Nanobody design against an actinomycete sigma-70 region 2 domain

The target was an RNA polymerase sigma-70 region 2 domain-containing protein from an Actinomycetes bacterium, possibly only one domain of the full protein. The binder was a 115-residue nanobody. All structures and outcomes here were computed, and none was measured experimentally.

Target sequence: MPGDRLSATPHRCPGFVTDLVLRCADGEEEALGRLVDLFLPWVLGVVGEASSLMTDALAVEAFGRMWREAPGFDPKLGGAVAWVLEQARLTRVDTLRRGGLRSATAGD

Starting nanobody: EVQLVESGGGLVQAGESLRLSCAASGSIQNAPIVGWYRQPPGKQREGVAAIGDDNDTAYAESVKGRFAISKANAKNTVYLQMNSLRPEDTAVYYCKVFRGISIYWGQGTQVTVSS

Folding the sequences together gives this model.
Amino acid sequence: MPGDRLSATPHRCPGFVTDLVLRCADGEEEALGRLVDLFLPWVLGVVGEASSLMTDALAVEAFGRMWREAPGFDPKLGGAVAWVLEQARLTRVDTLRRGGLRSATAGD
Amino acid sequence: EVQLVESGGGLVQAGESLRLSCAASGSIQNAPIVGWYRQPPGKQREGVAAIGDDNDTAYAESVKGRFAISKANAKNTVYLQMNSLRPEDTAVYYCKVFRGISIYWGQGTQVTVSS
């Protein structure tokens, strides 16, 4: 279970971002806030562009995705920085599909 | 306070390479993220590459396989090796270091890739 790694002795002082993602997986809302502080400019760059009407909402969705998906993060399978940025990329992809439909209705 | 000085930009032809350097006035070994961002003409700033304090790396999709970020902790320097450059890589490139609650930016270095 992913939680078992989080409840045991920290594995050799995981990197700062790895620690934040693991703490998100444990339900620590403060860790998500720290991810926002670290990654907001990057996430805005990934999700923003043509339709800036929704750029802040897209960033919120990206961090929401990180929160929801953190329990599935496994540091043995990949690095935390890469994982965080992949969540932002996936949010853009998913939101562009939905946003095309929702943008046609003017974001109502 | 950390000061950052980017260098290595310039005018190159498509397909050529450049190596950007970012010299930091203080230690970057434990900085949670050190990264490169760019602002193309008329566009928003976008992330290019990042490296964490445990040396994991991440890249924008548009540069994967072409760009490589690295750091030399003994020199407090971050590098961005840019290969197979394209006209769309034209931008001002910025180094960024996160330290605690503080965010530090360099002044930027211009990269121009002509076709």
């Amino acid at each position: 279970m992913p939680g078992d790694r989080l409840s045991a002795t920290p594995h050799r002082c995981p990197g700062f971002v790895t620690d934040l993602v693991l703490r998100c997986a444990d339900g620590e809302e403060e860790a998500l806030g720290r991810l926002v502080d670290l990654f907001l400019p990057w996430v805005l760059g990934v999700v923003g562009e043509a339709s800036s009407l929704m750029t802040d909402a897209l960033a919120v969705e990206a961090f929401g995705r990180m929160w929801r998906e953190a329990p599935g993060f496994d540091p043995k399978l990949g690095g935390a920085v890469a994982w965080v940025l992949e969540q932002a990329r996936l949010t853009r992809v998913d939101t562009l599909r939905r946003g095309g439909l929702r943008s046609a209705t003017a974001g109502d | 306070e950390v000061q950052l000085v980017e260098s290595g930009g310039g005018l190159v032809q498509a397909g050529e390479s450049l190596r950007l350097s970012c010299a930091a006035s203080g230690s970057i070994q434990n900085a949670p993220i050190v990264g490169w961002y760019r602002q193309p003409p008329g566009k928003q700033r976008e992330g290019v590459a990042a490296i964490g304090d445990d040396n994991d790396t991440a890249y924008a999709e548009s540069v994967k396989g072409r760009f490589a970020i690295s750091k030399a902790n003994a020199k407090n320097t971050v590098y961005l090796q840019m290969n197979s450059l394209r006209p769309e890589d034209t931008a001002v490139y910025y180094c960024k270091v996160f330290r605690g609650i503080s965010i530090y930016w360099g002044q930027g270095t211009q990269v121009t890739v002509s076709s």

The site was largely helical and hydrophobic. The nanobody's CDR1 and CDR3 loops lay against the target's Leu38, its CDR2 reached from the target's Gly15 and Phe16 across to Val81, and its framework Tyr37 met the target's Trp42. Numbering is sequential along each chain and follows no antibody scheme. Every swap was in the nanobody, and each mutant was built from and compared with the reference, the best design up to that point.

Mutant 1 changed isoleucine 33 to serine in CDR1 and glycine 52 to alanine in CDR2. Ile33 had packed against the target's Val17, Leu38 and Phe39, while Gly52 only grazed its Val81. The mutant ranked lower, and the starting design remained the reference. No reliable pose emerged. A small polar serine probably left that hydrophobic patch poorly covered, though the swaps were not separated.

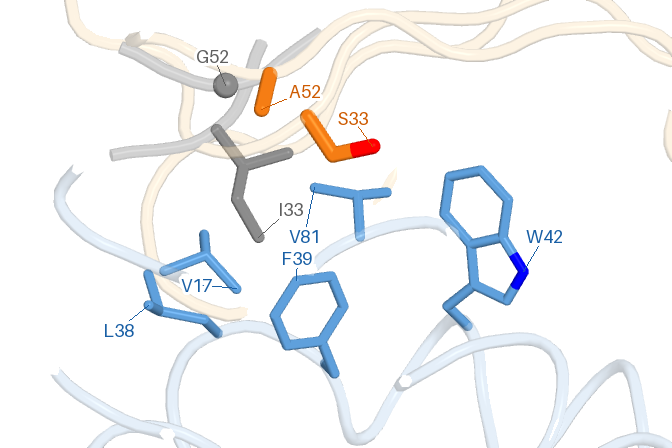
Isoleucine 33 to serine and glycine 52 to alanine near the target's Val17, Leu38, Phe39 and Val81, with old side chains gray, new ones orange and target residues blue. Dashes in these pictures mark polar contacts in a single prediction; the text follows the consensus of the predictions, so the two can differ.

Mutant 2 combined aspartate 54 to asparagine in CDR2 with phenylalanine 98 to leucine and isoleucine 101 to tyrosine in CDR3. Asp54 had touched the target's Gly15 and hydrogen-bonded to its Thr18, Phe98 had rested on its Leu38, and Ile101 had no lasting contact. This combination ranked lower, and its placement was uncertain. Losing either the charge or the aromatic ring could have mattered.

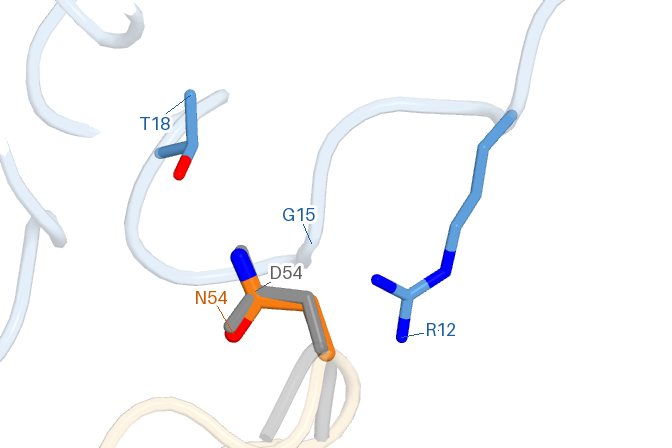
Aspartate 54 to asparagine, with the target's Arg12, Gly15 and Thr18.

Mutant 3 had a single swap, aspartate 54 to glycine, removing the side chain that met the target's Gly15 and Thr18. It ranked below the reference and gave no dependable pose. Glycine offers no side-chain hydrogen bond and makes a loop more flexible, either of which might explain why aspartate was preferred.

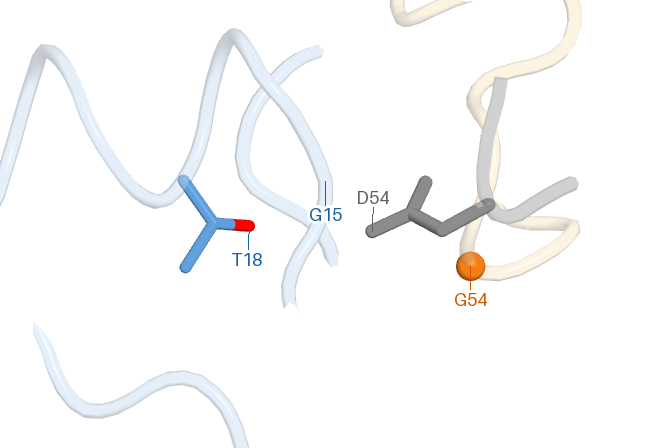
Aspartate 54 to glycine beside the target's Gly15 and Thr18.

Mutant 4 changed isoleucine 33 to valine, aspartate 54 to arginine and aspartate 56 to tyrosine. Ile33 and Asp54 had lain by the target's Val17 and Thr18, respectively. Asp56, in CDR2, had touched the target's Gly79 and Val81 and hydrogen-bonded to the backbone of Ala80 and Val81. The ranking fell, and the complex could not be modelled with confidence. Trading both small acids for bulky residues plausibly disrupted CDR2's polar contacts.

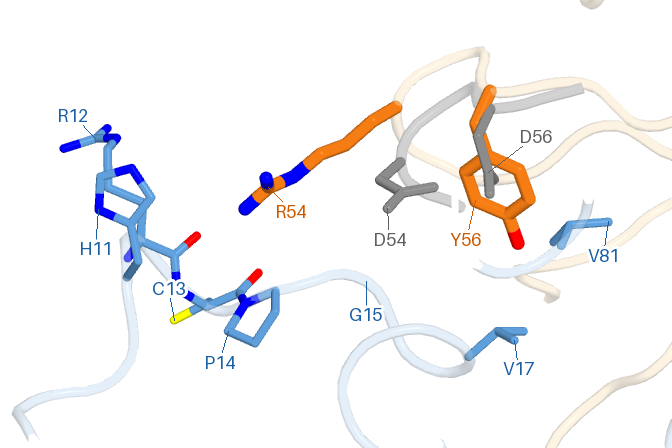
Aspartate 56 to tyrosine and aspartate 54 to arginine, laid onto the earlier pose near the target's Arg12, Gly15, Val17 and Val81.

Mutant 5 carried glycine 52 to glutamate, aspartate 53 to asparagine and phenylalanine 98 to tryptophan. Gly52 had brushed the target's Val81 and Phe98 had met its Leu38, while Asp53 had touched its Gly15 and Phe16 and hydrogen-bonded to the Phe16 backbone. The mutant ranked about level with the reference, which was kept. Glu52 now lay against the target's Gly15, Phe16 and Val17 and took over the backbone bond, as Asn53 lost steady contact. Trp98 stayed on Leu38. The nanobody's Asp56 gained contact with the target's Ala80, and Asp54 left Gly15. One acid apparently stood in for another.

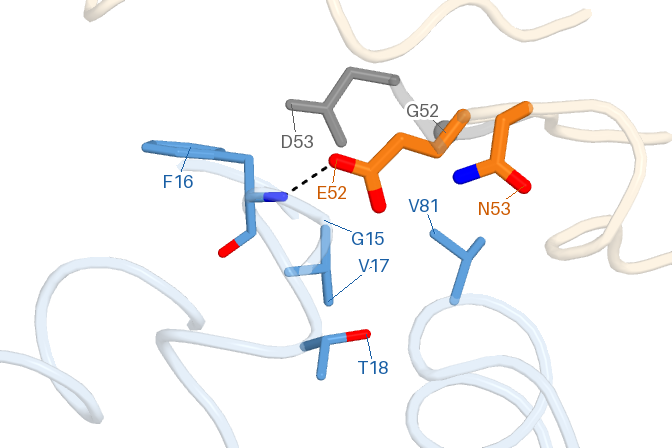
Glycine 52 to glutamate and aspartate 53 to asparagine, with the target's Gly15, Phe16 and Val17.

Mutant 6 changed proline 32 to tyrosine in CDR1, alanine 58 to isoleucine in CDR2 and serine 102 to glycine in CDR3. Pro32 had sat on the target's Phe16 and Leu38, and Ala58 on its Val81, Ala82 and Leu85; Ser102 had no persistent partner. The result ranked lower, with no trustworthy pose. Extra bulk at two existing contacts may have been hard to accommodate.

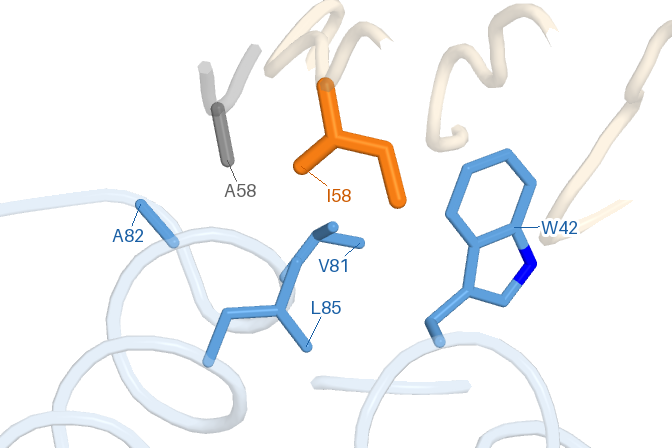
Alanine 58 to isoleucine among the target's Trp42, Val81, Ala82 and Leu85.

Mutant 7 paired alanine 50 to glutamine with aspartate 56 to asparagine, both in CDR2. Ala50 had packed against the target's Trp42, and Asp56 had bonded to the backbone of its Ala80 and Val81. The pair ranked lower and left the pose unresolved. Glutamine may have crowded the tryptophan, and neutral asparagine generally accepts backbone hydrogen bonds less strongly than a carboxylate does.

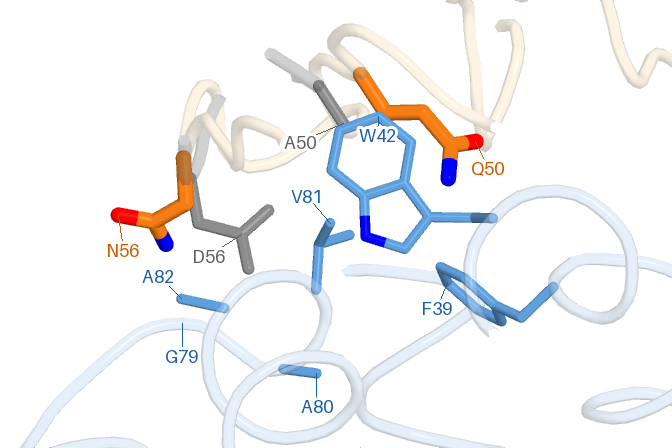
Aspartate 56 to asparagine and alanine 50 to glutamine, with the target's Trp42, Ala80 and Val81.

Mutant 8 changed glycine 52 to arginine and aspartate 53 to glycine. The former had skimmed the target's Val81, and the latter had bonded to its Phe16 backbone. This mutant ranked beneath the reference, without a convincing arrangement on the target. Unlike the glutamate in mutant 5, arginine could not substitute as a hydrogen-bond acceptor, which may have been the difficulty.

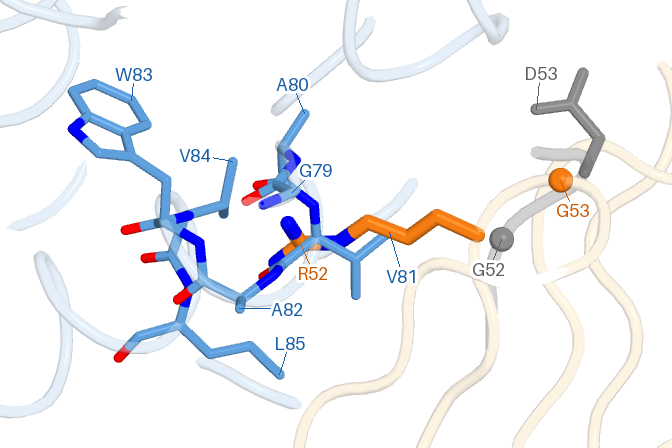
Glycine 52 to arginine and aspartate 53 to glycine, laid onto the earlier pose with the target's Gly79 through Leu85.

Mutant 9 combined isoleucine 33 to aspartate with phenylalanine 98 to tryptophan. Both old residues had touched the target's Leu38, and Ile33 also its Val17 and Phe39. It ranked lower, and no firm pose was found. Since mutant 5 had tolerated Trp98, the likelier cause was placing a charge against hydrophobic side chains.

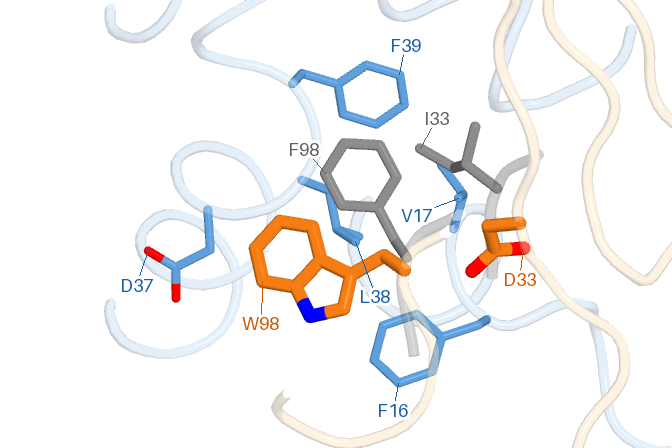
Phenylalanine 98 to tryptophan and isoleucine 33 to aspartate, laid onto the earlier pose near the target's Val17, Asp37, Leu38 and Phe39.

Mutant 10 changed proline 32 to asparagine and glycine 52 to phenylalanine. Pro32 had rested on the target's Phe16 and Leu38, while Gly52 had hardly reached its Val81. The mutant ranked higher and became the reference, carrying both swaps forward. Phe52 packed against the target's Val17, Phe39 and Val81, and Asn32 kept only Phe16. The pose shifted: the nanobody's Ala58 gained the target's Trp42 and Phe98 gained Phe16, while Ile33 left Phe39 and Asp56 lost Gly79 and its bond to Ala80. The ring probably filled a hydrophobic space that glycine had left open, although Asn32 may also have contributed.

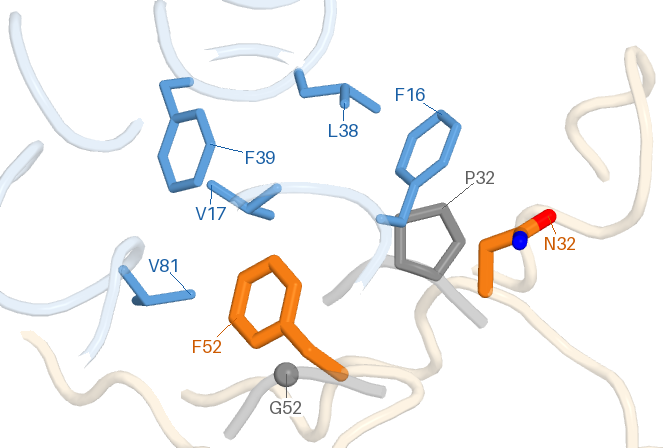
Glycine 52 to phenylalanine and proline 32 to asparagine, with the target's Phe16, Val17, Leu38, Phe39 and Val81.

Mutant 11 carried isoleucine 33 to leucine and phenylalanine 52 to glutamine. In the reference, Ile33 touched the target's Leu38, and Phe52 sat among its Val17, Phe39 and Val81. The ranking dropped and the pose became uncertain. Flexible, polar glutamine seemed a poor replacement for the ring, whereas the leucine swap was conservative.

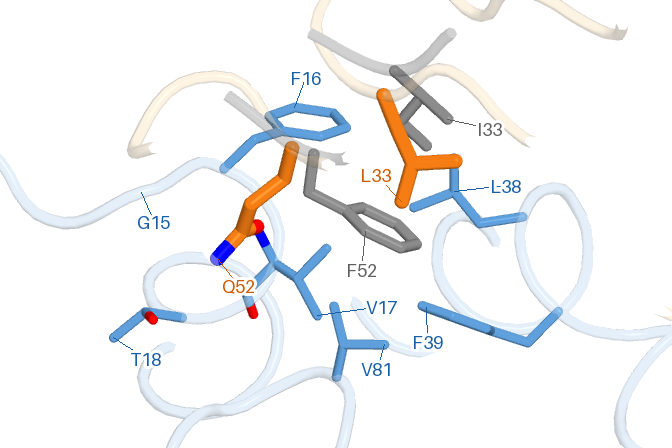
Phenylalanine 52 to glutamine and isoleucine 33 to leucine near the target's Val17, Leu38, Phe39 and Val81.

Mutant 12 changed only phenylalanine 52 to leucine, at the contact with the target's Val17, Phe39 and Val81. It ranked far lower, with no reliable placement. Hydrophobicity alone was therefore insufficient in this design; the length and flat face of the ring probably mattered too.

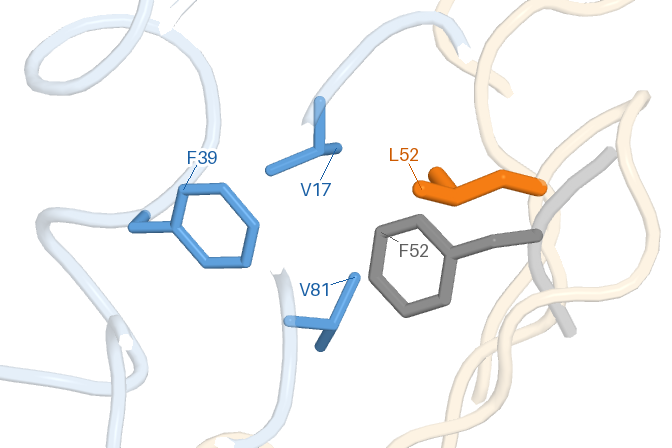
Phenylalanine 52 to leucine, with the target's Val17, Phe39 and Val81.

Mutant 13 joined alanine 50 to proline with phenylalanine 52 to methionine. Ala50 had lain against the target's Trp42, and Phe52 in the neighboring hydrophobic pocket. The pair ranked far below the reference and produced no credible pose. Methionine lacks the ring's rigid shape, and proline could have distorted the strand leading into CDR2, so either might have been responsible.

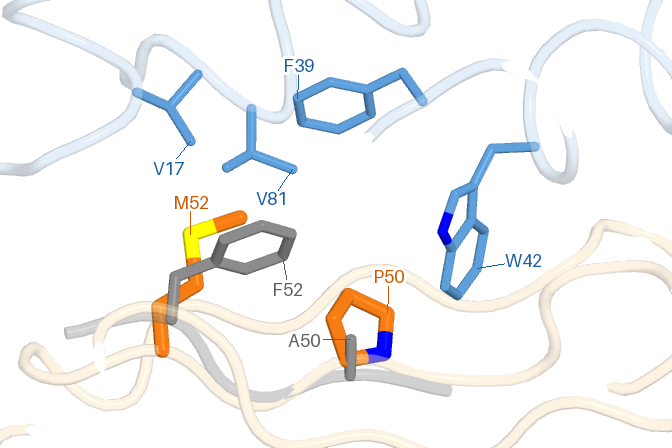
Phenylalanine 52 to methionine and alanine 50 to proline, laid onto the earlier pose with the target's Val17, Phe39, Trp42 and Val81.

Mutant 14 changed asparagine 32 to serine, phenylalanine 52 to tyrosine and phenylalanine 98 to leucine. Asn32 had touched the target's Phe16, Phe52 its Val17, Phe39 and Val81, and Phe98 its Phe16 and Leu38. Again the mutant ranked far lower, its pose undetermined. Tyrosine may have forced a hydroxyl into a nonpolar pocket, but the accompanying swaps prevented a clean test.

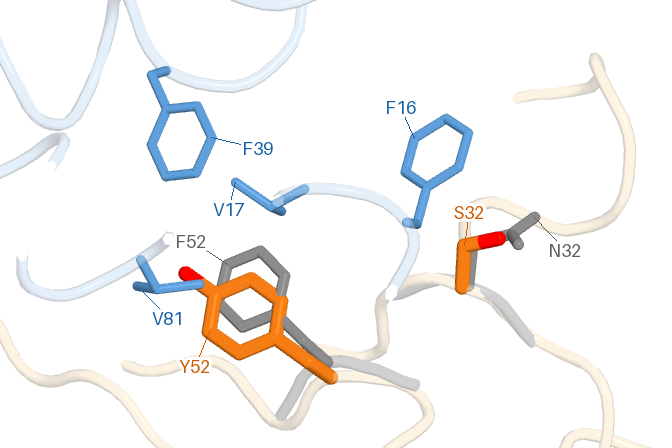
Phenylalanine 52 to tyrosine and asparagine 32 to serine beside the target's Phe16, Val17, Phe39 and Val81.

Mutant 15 made one swap, aspartate 56 to glutamate. In the shifted pose, Asp56 had packed only against the target's Val81. This mutant ranked far higher and became the reference. Glu56 touched the target's Gly79 and Val81 and hydrogen-bonded to the backbone of Ala80, Val81 and Ala82. The nanobody's Gly47 also gained a main-chain hydrogen bond with the target's Pro41. The extra methylene apparently let the carboxylate reach the start of a helix, where unpaired backbone NH groups suit a negative charge.

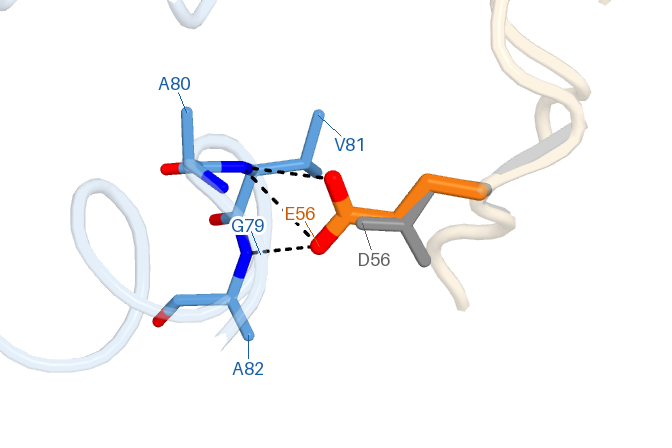
Aspartate 56 to glutamate, with the target's Gly79, Ala80, Val81 and Ala82.

Mutant 16 changed isoleucine 33 to glycine and aspartate 53 to serine. Ile33 had met the target's Leu38, and Asp53 had touched its Gly15 and Phe16 and bonded to the Phe16 backbone. The outcome was a far lower ranking. Gly33 made no steady contact, and Ser53 only grazed Phe16. The nanobody's Gly47 lost its bond to the target's Pro41, and a new bond from the Gly100 backbone to the target's Arg34 did not compensate. Lost packing and the lost Phe16 bond were both plausible causes.

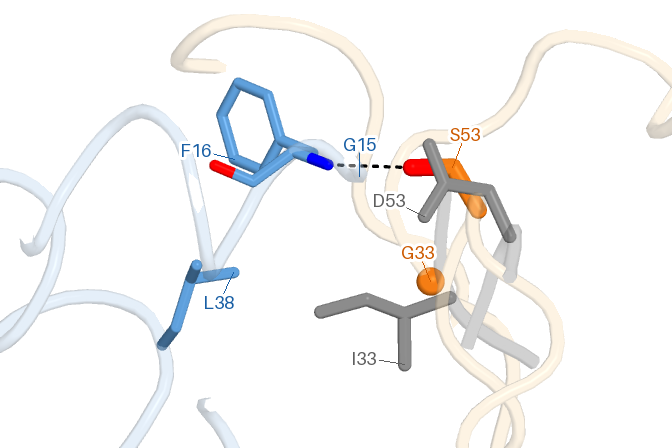
Aspartate 53 to serine and isoleucine 33 to glycine near the target's Gly15, Phe16 and Leu38.

Mutant 17 combined isoleucine 33 to leucine with two CDR3 swaps, isoleucine 101 to aspartate and isoleucine 103 to serine. Ile33 had packed against the target's Leu38, while the other two had no stable contacts. The mutant ranked higher, and all three swaps passed into the reference. Asp101 formed a salt bridge with the target's Arg34, Leu33 only brushed Leu38, and Ser103 stayed off the target. The charge pair was the most evident explanation, though no mutant isolated it.

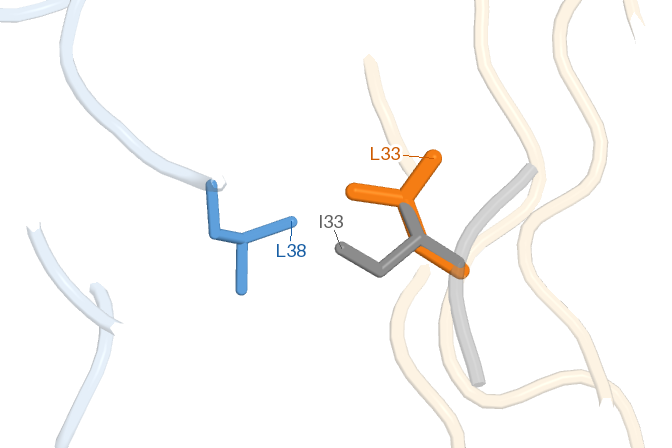
Isoleucine 33 to leucine beside the target's Leu38.

Mutant 18 changed alanine 58 to isoleucine, where the alanine had rested on the target's Trp42. It ranked lower, so the reference stood. Ile58 kept Trp42 and added the target's Val81 and Leu85, while the nanobody's Asp54 lost contact with the target's Gly15. The added packing did not explain the decline; the branched side chain may have nudged CDR2 out of place.

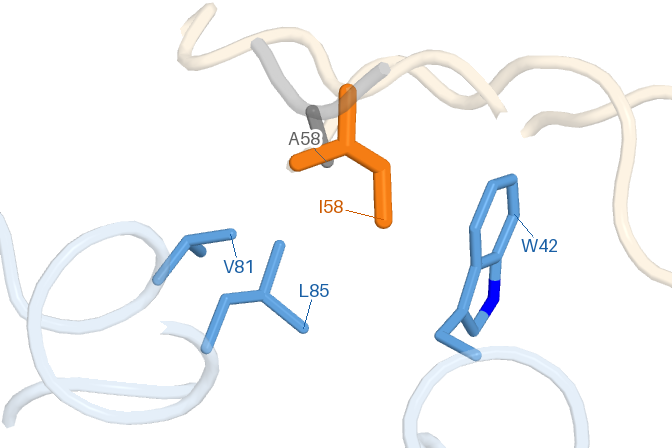
Alanine 58 to isoleucine, with the target's Trp42, Val81 and Leu85.

Mutant 17 was the best design overall. It carried Asn32, Leu33, Phe52, Glu56, Asp101 and Ser103, ranked far higher than the starting nanobody and had a confidently predicted interface.

Final nanobody: EVQLVESGGGLVQAGESLRLSCAASGSIQNANLVGWYRQPPGKQREGVAAIFDDNETAYAESVKGRFAISKANAKNTVYLQMNSLRPEDTAVYYCKVFRGDSSYWGQGTQVTVSS

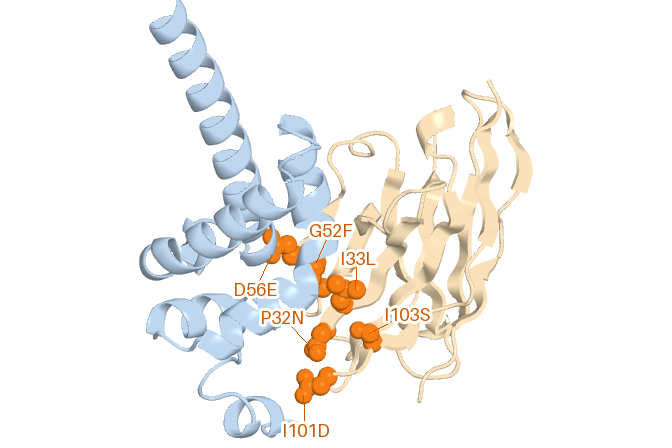
The whole final complex, with the target pale blue, the nanobody pale orange and side chains that differ from the start as orange spheres.

For this target, the predictions favored a hydrophobic center bordered by well-placed acids. The best-supported choices, each tested by a single swap, were the nanobody's Phe52, packed among the target's Val17, Phe39 and Val81, and its Glu56, long enough to reach the target's backbone from Ala80 to Ala82. The models also favored keeping Asp53 at the target's Phe16 backbone and Asp54 beside its Gly15. An acid at position 101 to pair with the target's Arg34 looked useful, on less direct evidence. The nanobody's Tyr37, never varied, packed against the target's Pro41 and Trp42 and hydrogen-bonded to the latter. Small alanines at 50 and 58 also met that tryptophan, while the nanobody's Asn32 and Phe98 covered the target's Phe16.

The predictions argued against replacing Phe52, even with leucine, against glycine at 54 and against isoleucine at 58, despite its added contacts. More tentatively, because these swaps came with others, they disfavored small or charged residues at 33, glutamine or proline at 50, leucine at 98, and removing the acid at 53 without another to take its place.